A loop arginine, the only basic residue in a largely helical patch rich in leucine and alanine, marked the site on a type II toxin-antitoxin system VapC family toxin (Terrabacteria group) against which a nanobody was modelled. All structures and shifts in binding described here were predicted by computation, and none was observed experimentally.

Target sequence: MSKWVLDASALLVLLNREPGSDKVEEALAKGASVTAVNLSEVVAKLNDAGMPEQAIRQALGALPMTVVDFDEDLAYRAGLLRQATRGAGLSLGDRACLALAQRTGVAALTADRGWTTLKVNVSVRAVR

Starting nanobody: QVQLVESGGGLVQAGASLRLSCAASGSFDPSDVLVMGWYRQAPGKQRELVAAIAVRIDSTNYADSVKGRFTISRDRAKNMVYLQMNSLKPEDTAVYYCNFVFLGKGKGWESWGQGTQVTVSS

A model of the two together, with the target as the first chain:
């Protein structure tokens, strides 16, 4: 059972060796999930950095995390989170991460400190 | 520029073991290495992943067809990656390629070795 849900920013902290990467490493060791939406965001960032598809698949496939499909249940949850998160400007991907954390009852891990002030029924931790 | 050189390939009988080595040389920052991996390509087939190490967290993954028989490892000090191949089968016959993936200073790239032939006779 996963203990964390990661957003794209948290994964990029690890991949880029940014401050807070040790917290992401710890989360992966304890069990982490990521939605397919957030995975797509990371793929785009690595591709923008010049990484070809095969290298991206290797980098992400070697991480010990569970990729969770963005299903109808998560779509409703993410949509319903928009009102509570409107002031923070969260993307669909951000709300997908929070939706999965909500569904599974585990904390979301992010590099966006703005999430820690959200009035949502989801525990949030910032990596830095 | 990074050069990858594989060694340790050869012709063996089914059930035997081989150990492949890959040495990285040239000008690069070792901390930029994101993934070290082994791929293989049999005649008429696409190149496929065999095993990889995610260097940031030292995590490994394997193709299903080799789990329990192959082990990937690395020498952190020498920028070398190894593939221990046990209980070899004729289906393992392929050219084996070493691959390093780099990510640093906002740029990602990869390097490939020239390959080493592994042939497993029945």
């Amino acid at each position: 059972m996963s203990k964390w849900v990661l957003d794209a920013s948290a994964l990029l902290v690890l991949l880029n060796r940014e401050p807070g990467s040790d917290k992401v490493e710890e989360a992966l060791a304890k069990g982490a999930s990521v939605t397919a939406v957030n995975l797509s965001e990371v793929v785009a960032k690595l591709n923008d950095a010049g990484m070809p598809e095969q290298a991206i698949r290797q980098a992400l496939g070697a991480l010990p995390m569970t990729v969770v499909d963005f299903d109808e249940d998560l779509a409703y949850r993410a949509g319903l989170l928009r009102q509570a998160t409107r002031g923070a400007g969260l993307s669909l991907g951000d709300r997908a991460c929070l939706a999965l954390a909500q569904r599974t009852g585990v904390a979301a891990l992010t590099a966006d400190r703005g999430w820690t002030t959200l009035k949502v029924n989801v525990s949030v931790r910032a990596v830095r | 520029q990074v050069q990858l050189v594989e060694s340790g390939g050869g012709l063996v009988q089914a059930g035997a073991s081989l150990r492949l080595s890959c040495a990285a040389s040239g000008s690069f920052d070792p901390s930029d290495v994101l993934v070290m991996g082994w791929y293989r390509q049999a005649p008429g087939k696409q190149r496929e992943l065999v095993a990889a190490i995610a260097v940031r967290i030292d995590s490994t993954n394997y193709a299903d067809s080799v789990k329990g028989r192959f082990t990937i490892s690395r020498d952190r000090a020498k920028n070398m990656v190894y593939l221990q191949m046990n209980s070899l089968k004729p289906e393992d016959t392929a050219v084996y390629y070493c691959n390093f993936v780099f990510l640093g200073k906002g740029k990602g790239w990869e390097s490939w070795g020239q390959g080493t032939q592994v042939t497993v006779s029945s």

Numbering ran sequentially along each chain, without an antibody scheme. Each mutant was made from, and compared with, the running best. Changed residues always belonged to the binder.

The first mutant was G104->S + G108->A, both in CDR3. G104 had no stable contact, while G108 shared a main-chain hydrogen bond with target A49. The pair was expected to enhance affinity and became the running best. A108 kept the bond and added packing against target A49 and M51, whereas S104 stayed unengaged. Binder L34 and N61 gained contacts, and binder L103, E110 and W112 lost some. The new methyl plausibly suited this nonpolar spot, although neither change was tested alone.

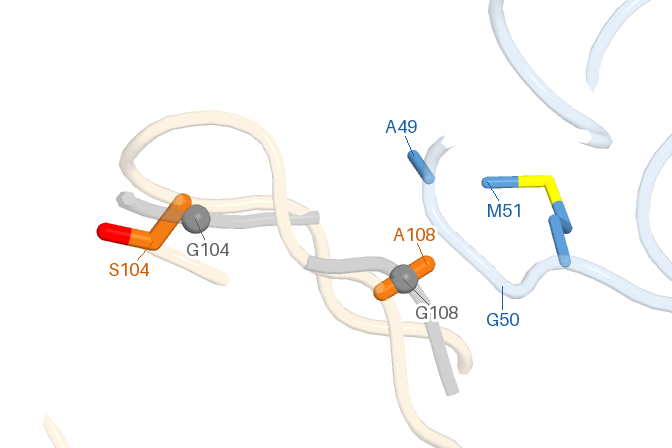
G108->A and G104->S with target A49, G50 and M51, showing old side chains in gray, new ones in orange and target residues in blue. The close-ups each come from a single predicted structure, whose polar contacts are dashed; a bond that most other predictions lack is treated as absent in the text.

G37->N + I57->L altered a CDR1 glycine that grazed target Q58 and a CDR2 isoleucine lying against target L14, E25, L63 and P64. The calculation strongly disfavored it. L57 exchanged target L14 and L63 for L28, and binder Y39 lost its hold on target Q58. N37 added no real contact and may have crowded that region.

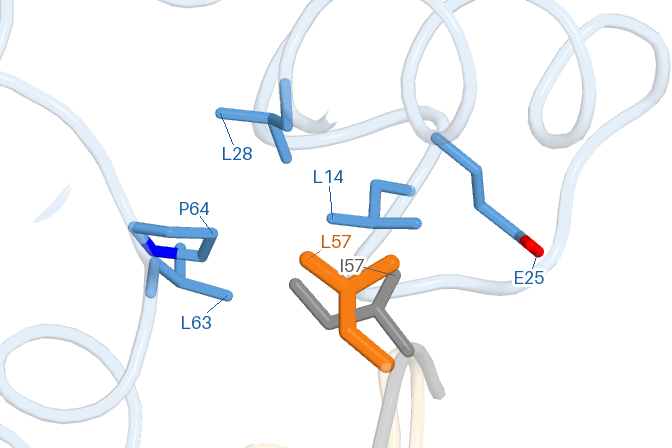
I57->L among target L14, E25, L28, L63 and P64.

In T60->L + L103->N, the CDR2 threonine had only skimmed target A62, while the CDR3 leucine had rested on target L15. This mutant was predicted to be very harmful. L60 made no stable contact, but N103 hydrogen-bonded to target N16 and the L15 backbone and touched M51. Those bonds may not have repaid the cost of taking an amide out of water.

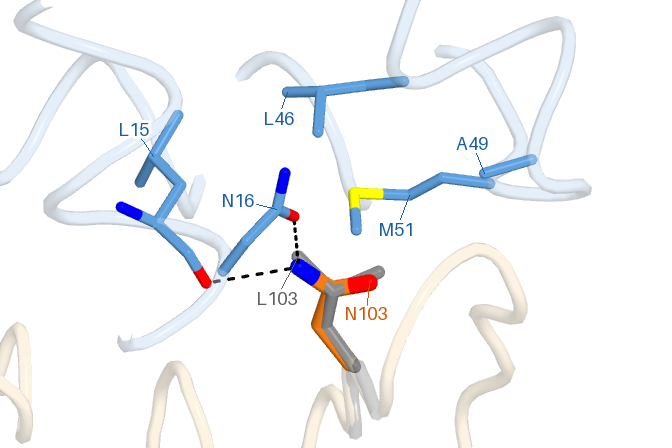
L103->N beside target L15, N16, L46, A49 and M51.

D32->I + G106->Q came next. D32 in CDR1 had formed a salt bridge with target R17 at the start but had no stable contact in the running best, and G106 in CDR3 brushed target A49. Affinity was expected to fall sharply. I32 stayed unengaged and Q106 only grazed target N16 and A49, so the contacts did not explain the result.

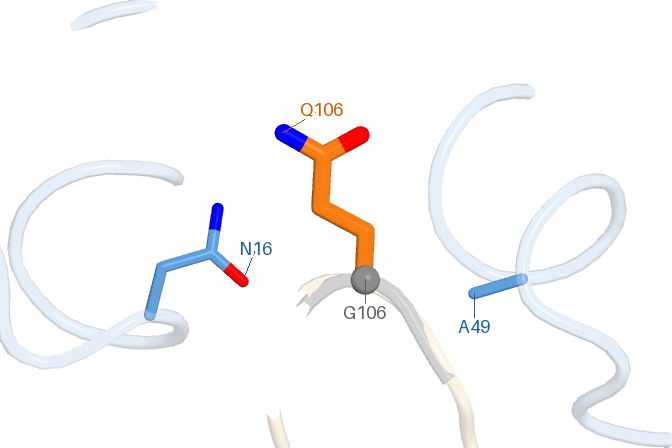
G106->Q near target N16 and A49.

L103->F + G106->A enlarged both the leucine on target L15 and the glycine at the fringe of target A49. It was disfavored by the calculation. F103 spread over target L15, N16, L46, A49 and M51, while binder A108 lost its packing with target A49. The ring may have competed with its own loop for that surface.

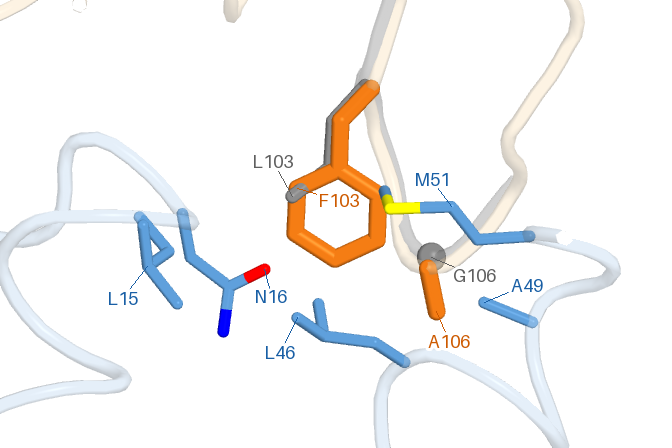
L103->F and G106->A with target L15, N16, L46, A49 and M51.

S59->L + L103->V replaced the same leucine together with a CDR2 serine that hydrogen-bonded to the target A62 backbone and lay against P64. The changes were predicted to be severely harmful, and no reliable binding arrangement emerged. Leucine lacked the serine hydroxyl and valine had a shorter reach than the original leucine, either of which could have mattered.

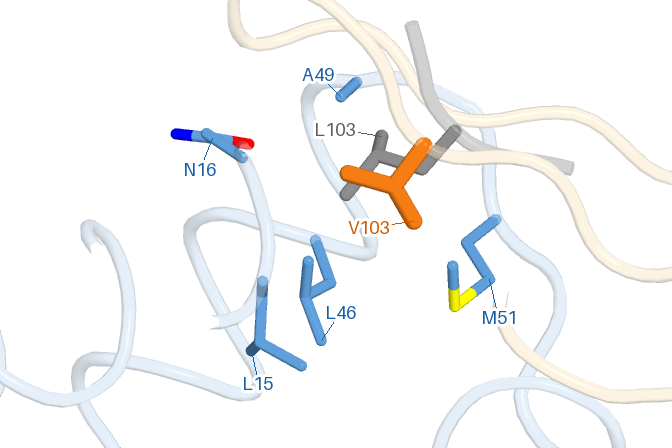
L103->V alongside target L15, N16, L46, A49 and M51.

V101->S + G106->L involved a CDR3 valine seated on target M51 and A55, plus the glycine near target A49. It was expected to reduce affinity. S101 scarcely reached target A55, and binder Y39 let go of target Q58. New contacts, including a hydrogen bond from the L106 backbone to target N16, apparently did not make up for the lost packing.

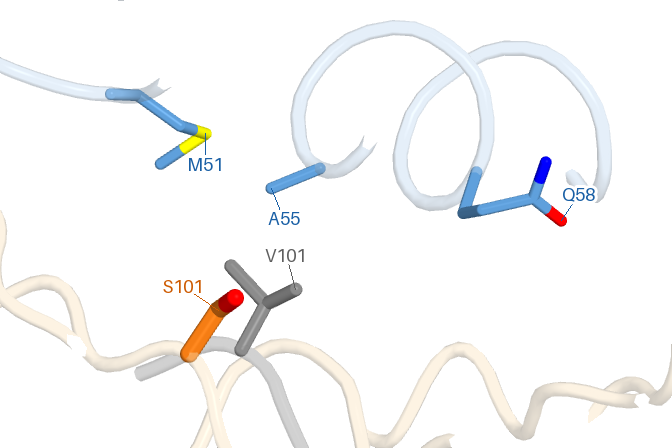
V101->S facing target M51, A55 and Q58.

In R56->Y + A108->M, the CDR2 arginine had bonded to the target L15 backbone and touched L14 and the like-charged R17, while the alanine had met target A49 and M51. The mutant was strongly disfavored by the calculation. Y56 contacted target L14, L15 and L63 and bonded to the A59 backbone, and M108 extended to target G50 and P52. However, binder Y39, A54 and S59 all lost contacts, suggesting that the added bulk disturbed the wider fit.

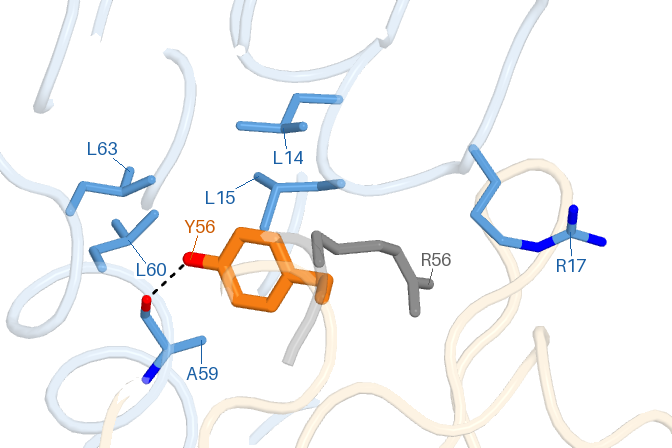
R56->Y amid target L14, L15, R17, A59, L60 and L63.

L34->F + I57->L changed a CDR1 leucine touching target L15, M51 and A59, and the isoleucine on target L14, E25, L63 and P64. It was predicted to be harmless but no better, and was not carried forward. Both new residues kept their predecessors' partners, with gains and losses elsewhere. These positions seemed to tolerate other hydrophobic residues, which made G37->N the likelier liability in the second mutant.

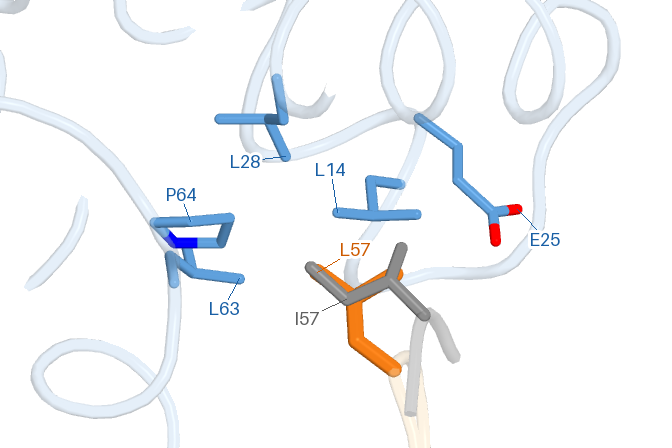
I57->L with target L14, E25, L28, L63 and P64.

S59->Y + E110->Q replaced the serine bonded to target A62 and a CDR3 glutamate hydrogen-bonded to target Q54. It was expected to reduce affinity greatly. Y59 still lay against target P64, but Q110 made only glancing contact. Both hydrogen bonds were gone, a plausible source of the penalty.

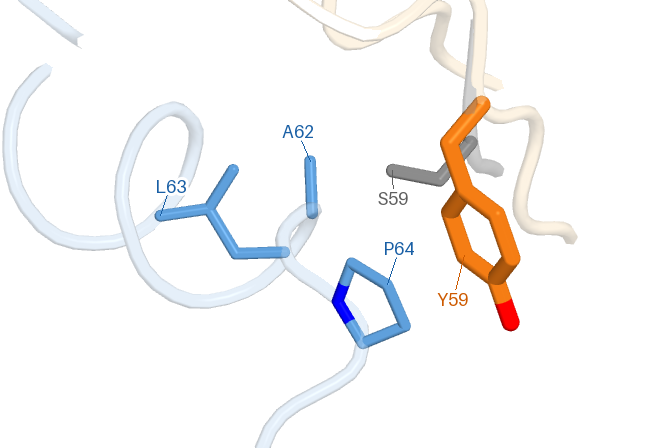
S59->Y next to target A62, L63 and P64.

L103->T + E110->L exchanged the leucine on target L15 and the glutamate bonded to target Q54. The calculation heavily disfavored the pair and could not place the binder with confidence. A small polar residue at a greasy contact, and a greasy one at a polar contact, may both have been mismatched.

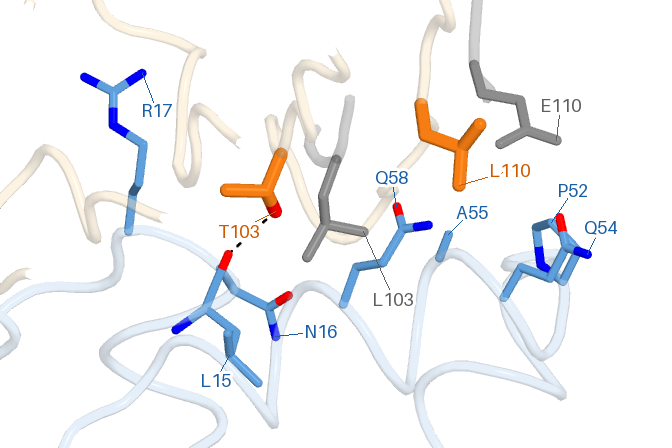
L103->T and E110->L with target L15, N16, R17, P52, Q54, A55 and Q58.

T60->Y + K107->D concerned peripheral residues of CDR2 and CDR3, which brushed target A62 and A49, respectively. The prediction was that it would be very harmful. Neither replacement engaged firmly, while binder L34 lost target L15 and binder Y39 lost target Q58. The effect was perhaps indirect, through altered loop shape or seating.

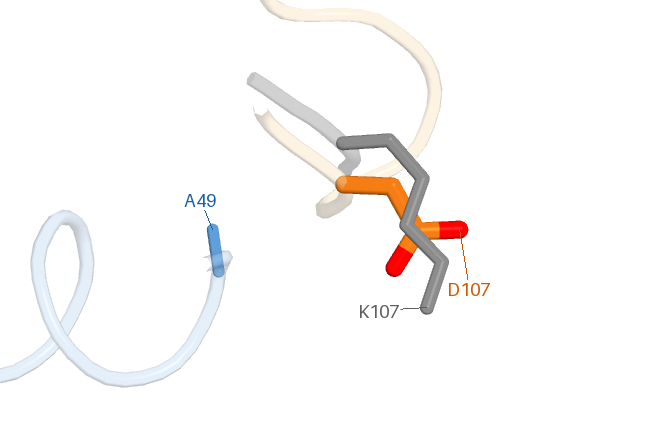
K107->D near target A49.

M36->L + G37->S changed neighboring CDR1 residues, each in marginal contact with target Q58. A large reduction in affinity was expected. Neither new residue held a contact, and binder V35, A54 and I57 lost packing against target Q58, A62 and E25, respectively. The original pair may have supported the shape of the binding face.

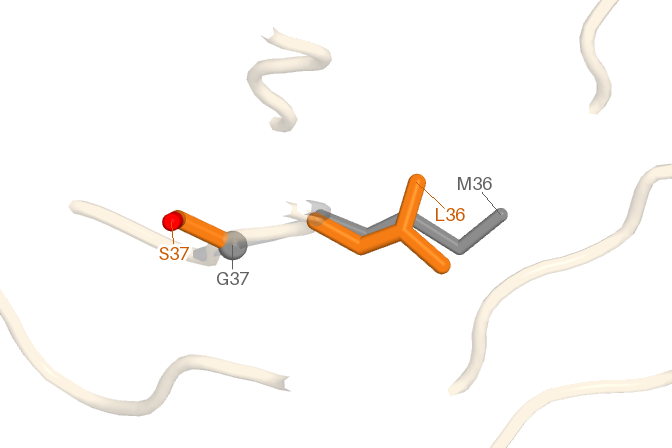
G37->S and M36->L, with the old binder overlaid on the new pose and no target residue near enough to draw.

In L34->D + A108->L, the leucine had contacted target L15, M51 and A59, and the alanine target A49 and M51. This mutant was strongly disfavored by the calculation, which gave no dependable pose. A carboxylate among nonpolar side chains was probably costly, and extra bulk at binder position 108 may have contributed.

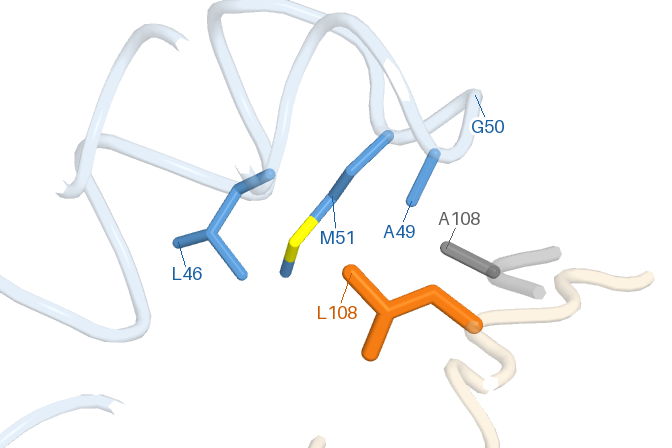
A108->L beside target L46, A49, G50 and M51.

A54->F + R56->S changed a CDR2 alanine resting on target A62 and the arginine that contacted target L14, L15 and R17. It was predicted to be helpful and became the running best. F54 reached target L14, L15 and L63, while S56 made only faint contact. Binder I57 gave up target L14 and L63, binder L34 lost target M51, and binder N99 gained a hydrogen bond to target Q58. Covering the leucines with a ring and removing a positive charge beside target R17 could both have helped, but their shares were not separated.

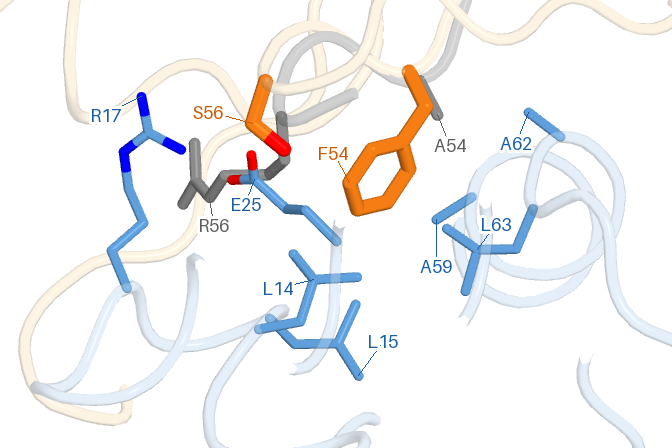
A54->F and R56->S with target L14, L15, R17, E25, A59, A62 and L63.

On this new background, M36->Y + V101->K replaced the methionine bordering target Q58 and the valine on target M51 and A55. Affinity was expected to drop steeply, and the model settled on no trustworthy complex. Lysine's charge probably suited the nonpolar contact poorly, though tyrosine could also have strained the binder's fold.

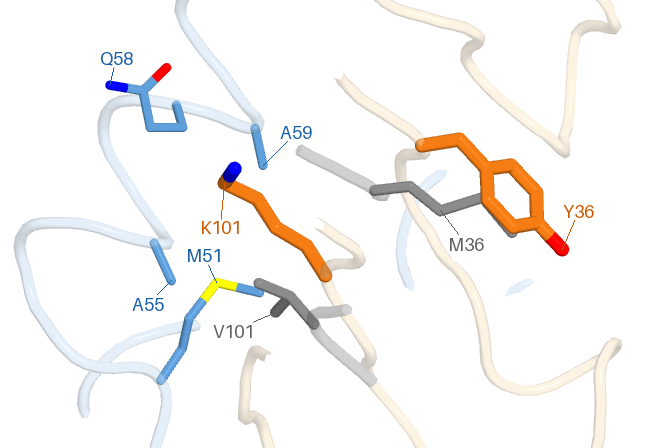
V101->K and M36->Y with target M51, A55, Q58 and A59.

S59->E + N99->A changed the serine bonded to the target A62 backbone and the CDR3 asparagine bonded to target Q58. The calculation disfavored it by a wide margin and left the pose uncertain. Neither new side chain would normally donate a hydrogen bond, so both links may have been forfeited.

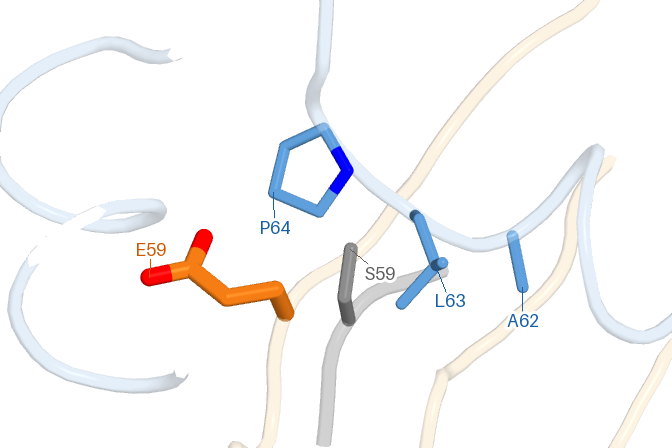
S59->E by target A62, L63 and P64.

V35->R + G37->D altered a CDR1 valine lying on target Q58 and A59, and the glycine skirting target Q58. It was predicted to be highly harmful, with no well-defined binding mode. Larger, charged residues were probably hard to accommodate so near the target helix.

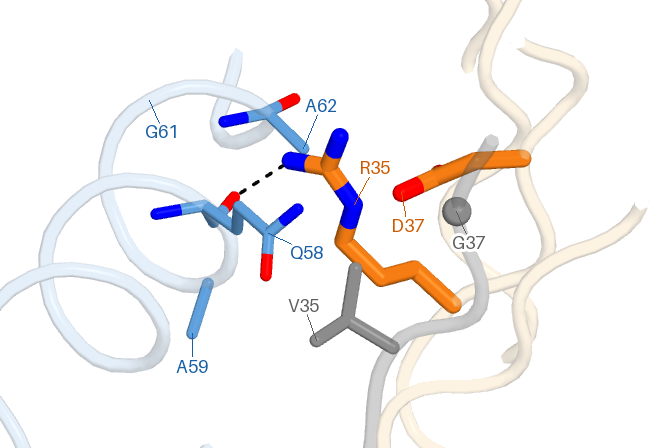
V35->R and G37->D with target Q58, A59, G61 and A62.

The best design overall carried A54->F + R56->S + G104->S + G108->A. The calculation strongly favored it over the starting nanobody and modelled its interface with confidence.

Final nanobody: QVQLVESGGGLVQAGASLRLSCAASGSFDPSDVLVMGWYRQAPGKQRELVAAIFVSIDSTNYADSVKGRFTISRDRAKNMVYLQMNSLKPEDTAVYYCNFVFLSKGKAWESWGQGTQVTVSS

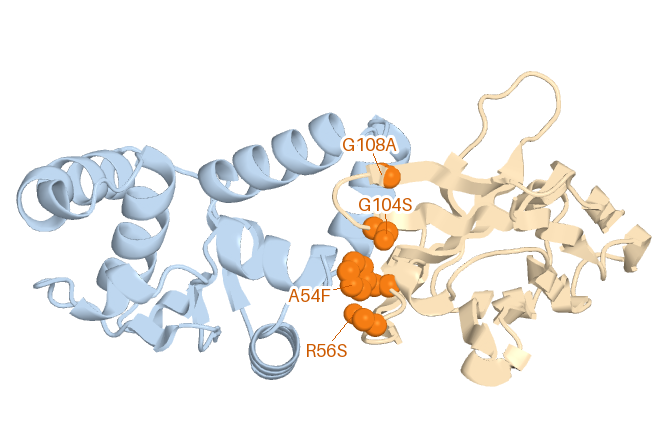
The final complex, with the target in pale blue, the binder in pale orange and side chains differing from the start as orange spheres.

Taken together, the predictions favored a binder that covered the target's nonpolar surface with well-fitted hydrophobic side chains. Target L14, L15 and L63 were best served by an aromatic ring at binder position 54, paired with a small neutral residue at 56 near target R17. Binder position 34 accepted leucine or phenylalanine against target L15 and A59, and position 57 appeared to accept isoleucine or leucine against target E25 and P64. The favored design also kept binder V35 on target Q58 and A59, binder V101 on target M51 and A55, binder L103 on target L15, and the compact binder A108 on target A49 and M51.

Around this packing, the predictions favored retaining hydrogen bonds: binder S59 and N61 to the target backbone at A62 and G61, binder Y39 and N99 to target Q58, and binder Y39 and E110 to target Q54. Disfavored mutants put polar or charged residues at binder positions 34, 35, 101 or 103, resized L103, enlarged G37, S59 or A108, or altered seemingly peripheral residues such as M36, T60 and G106. Because changes always came in pairs, these cautions about single positions remained inferences. Extra contacts alone did not ensure better predicted affinity, particularly when established ones were lost.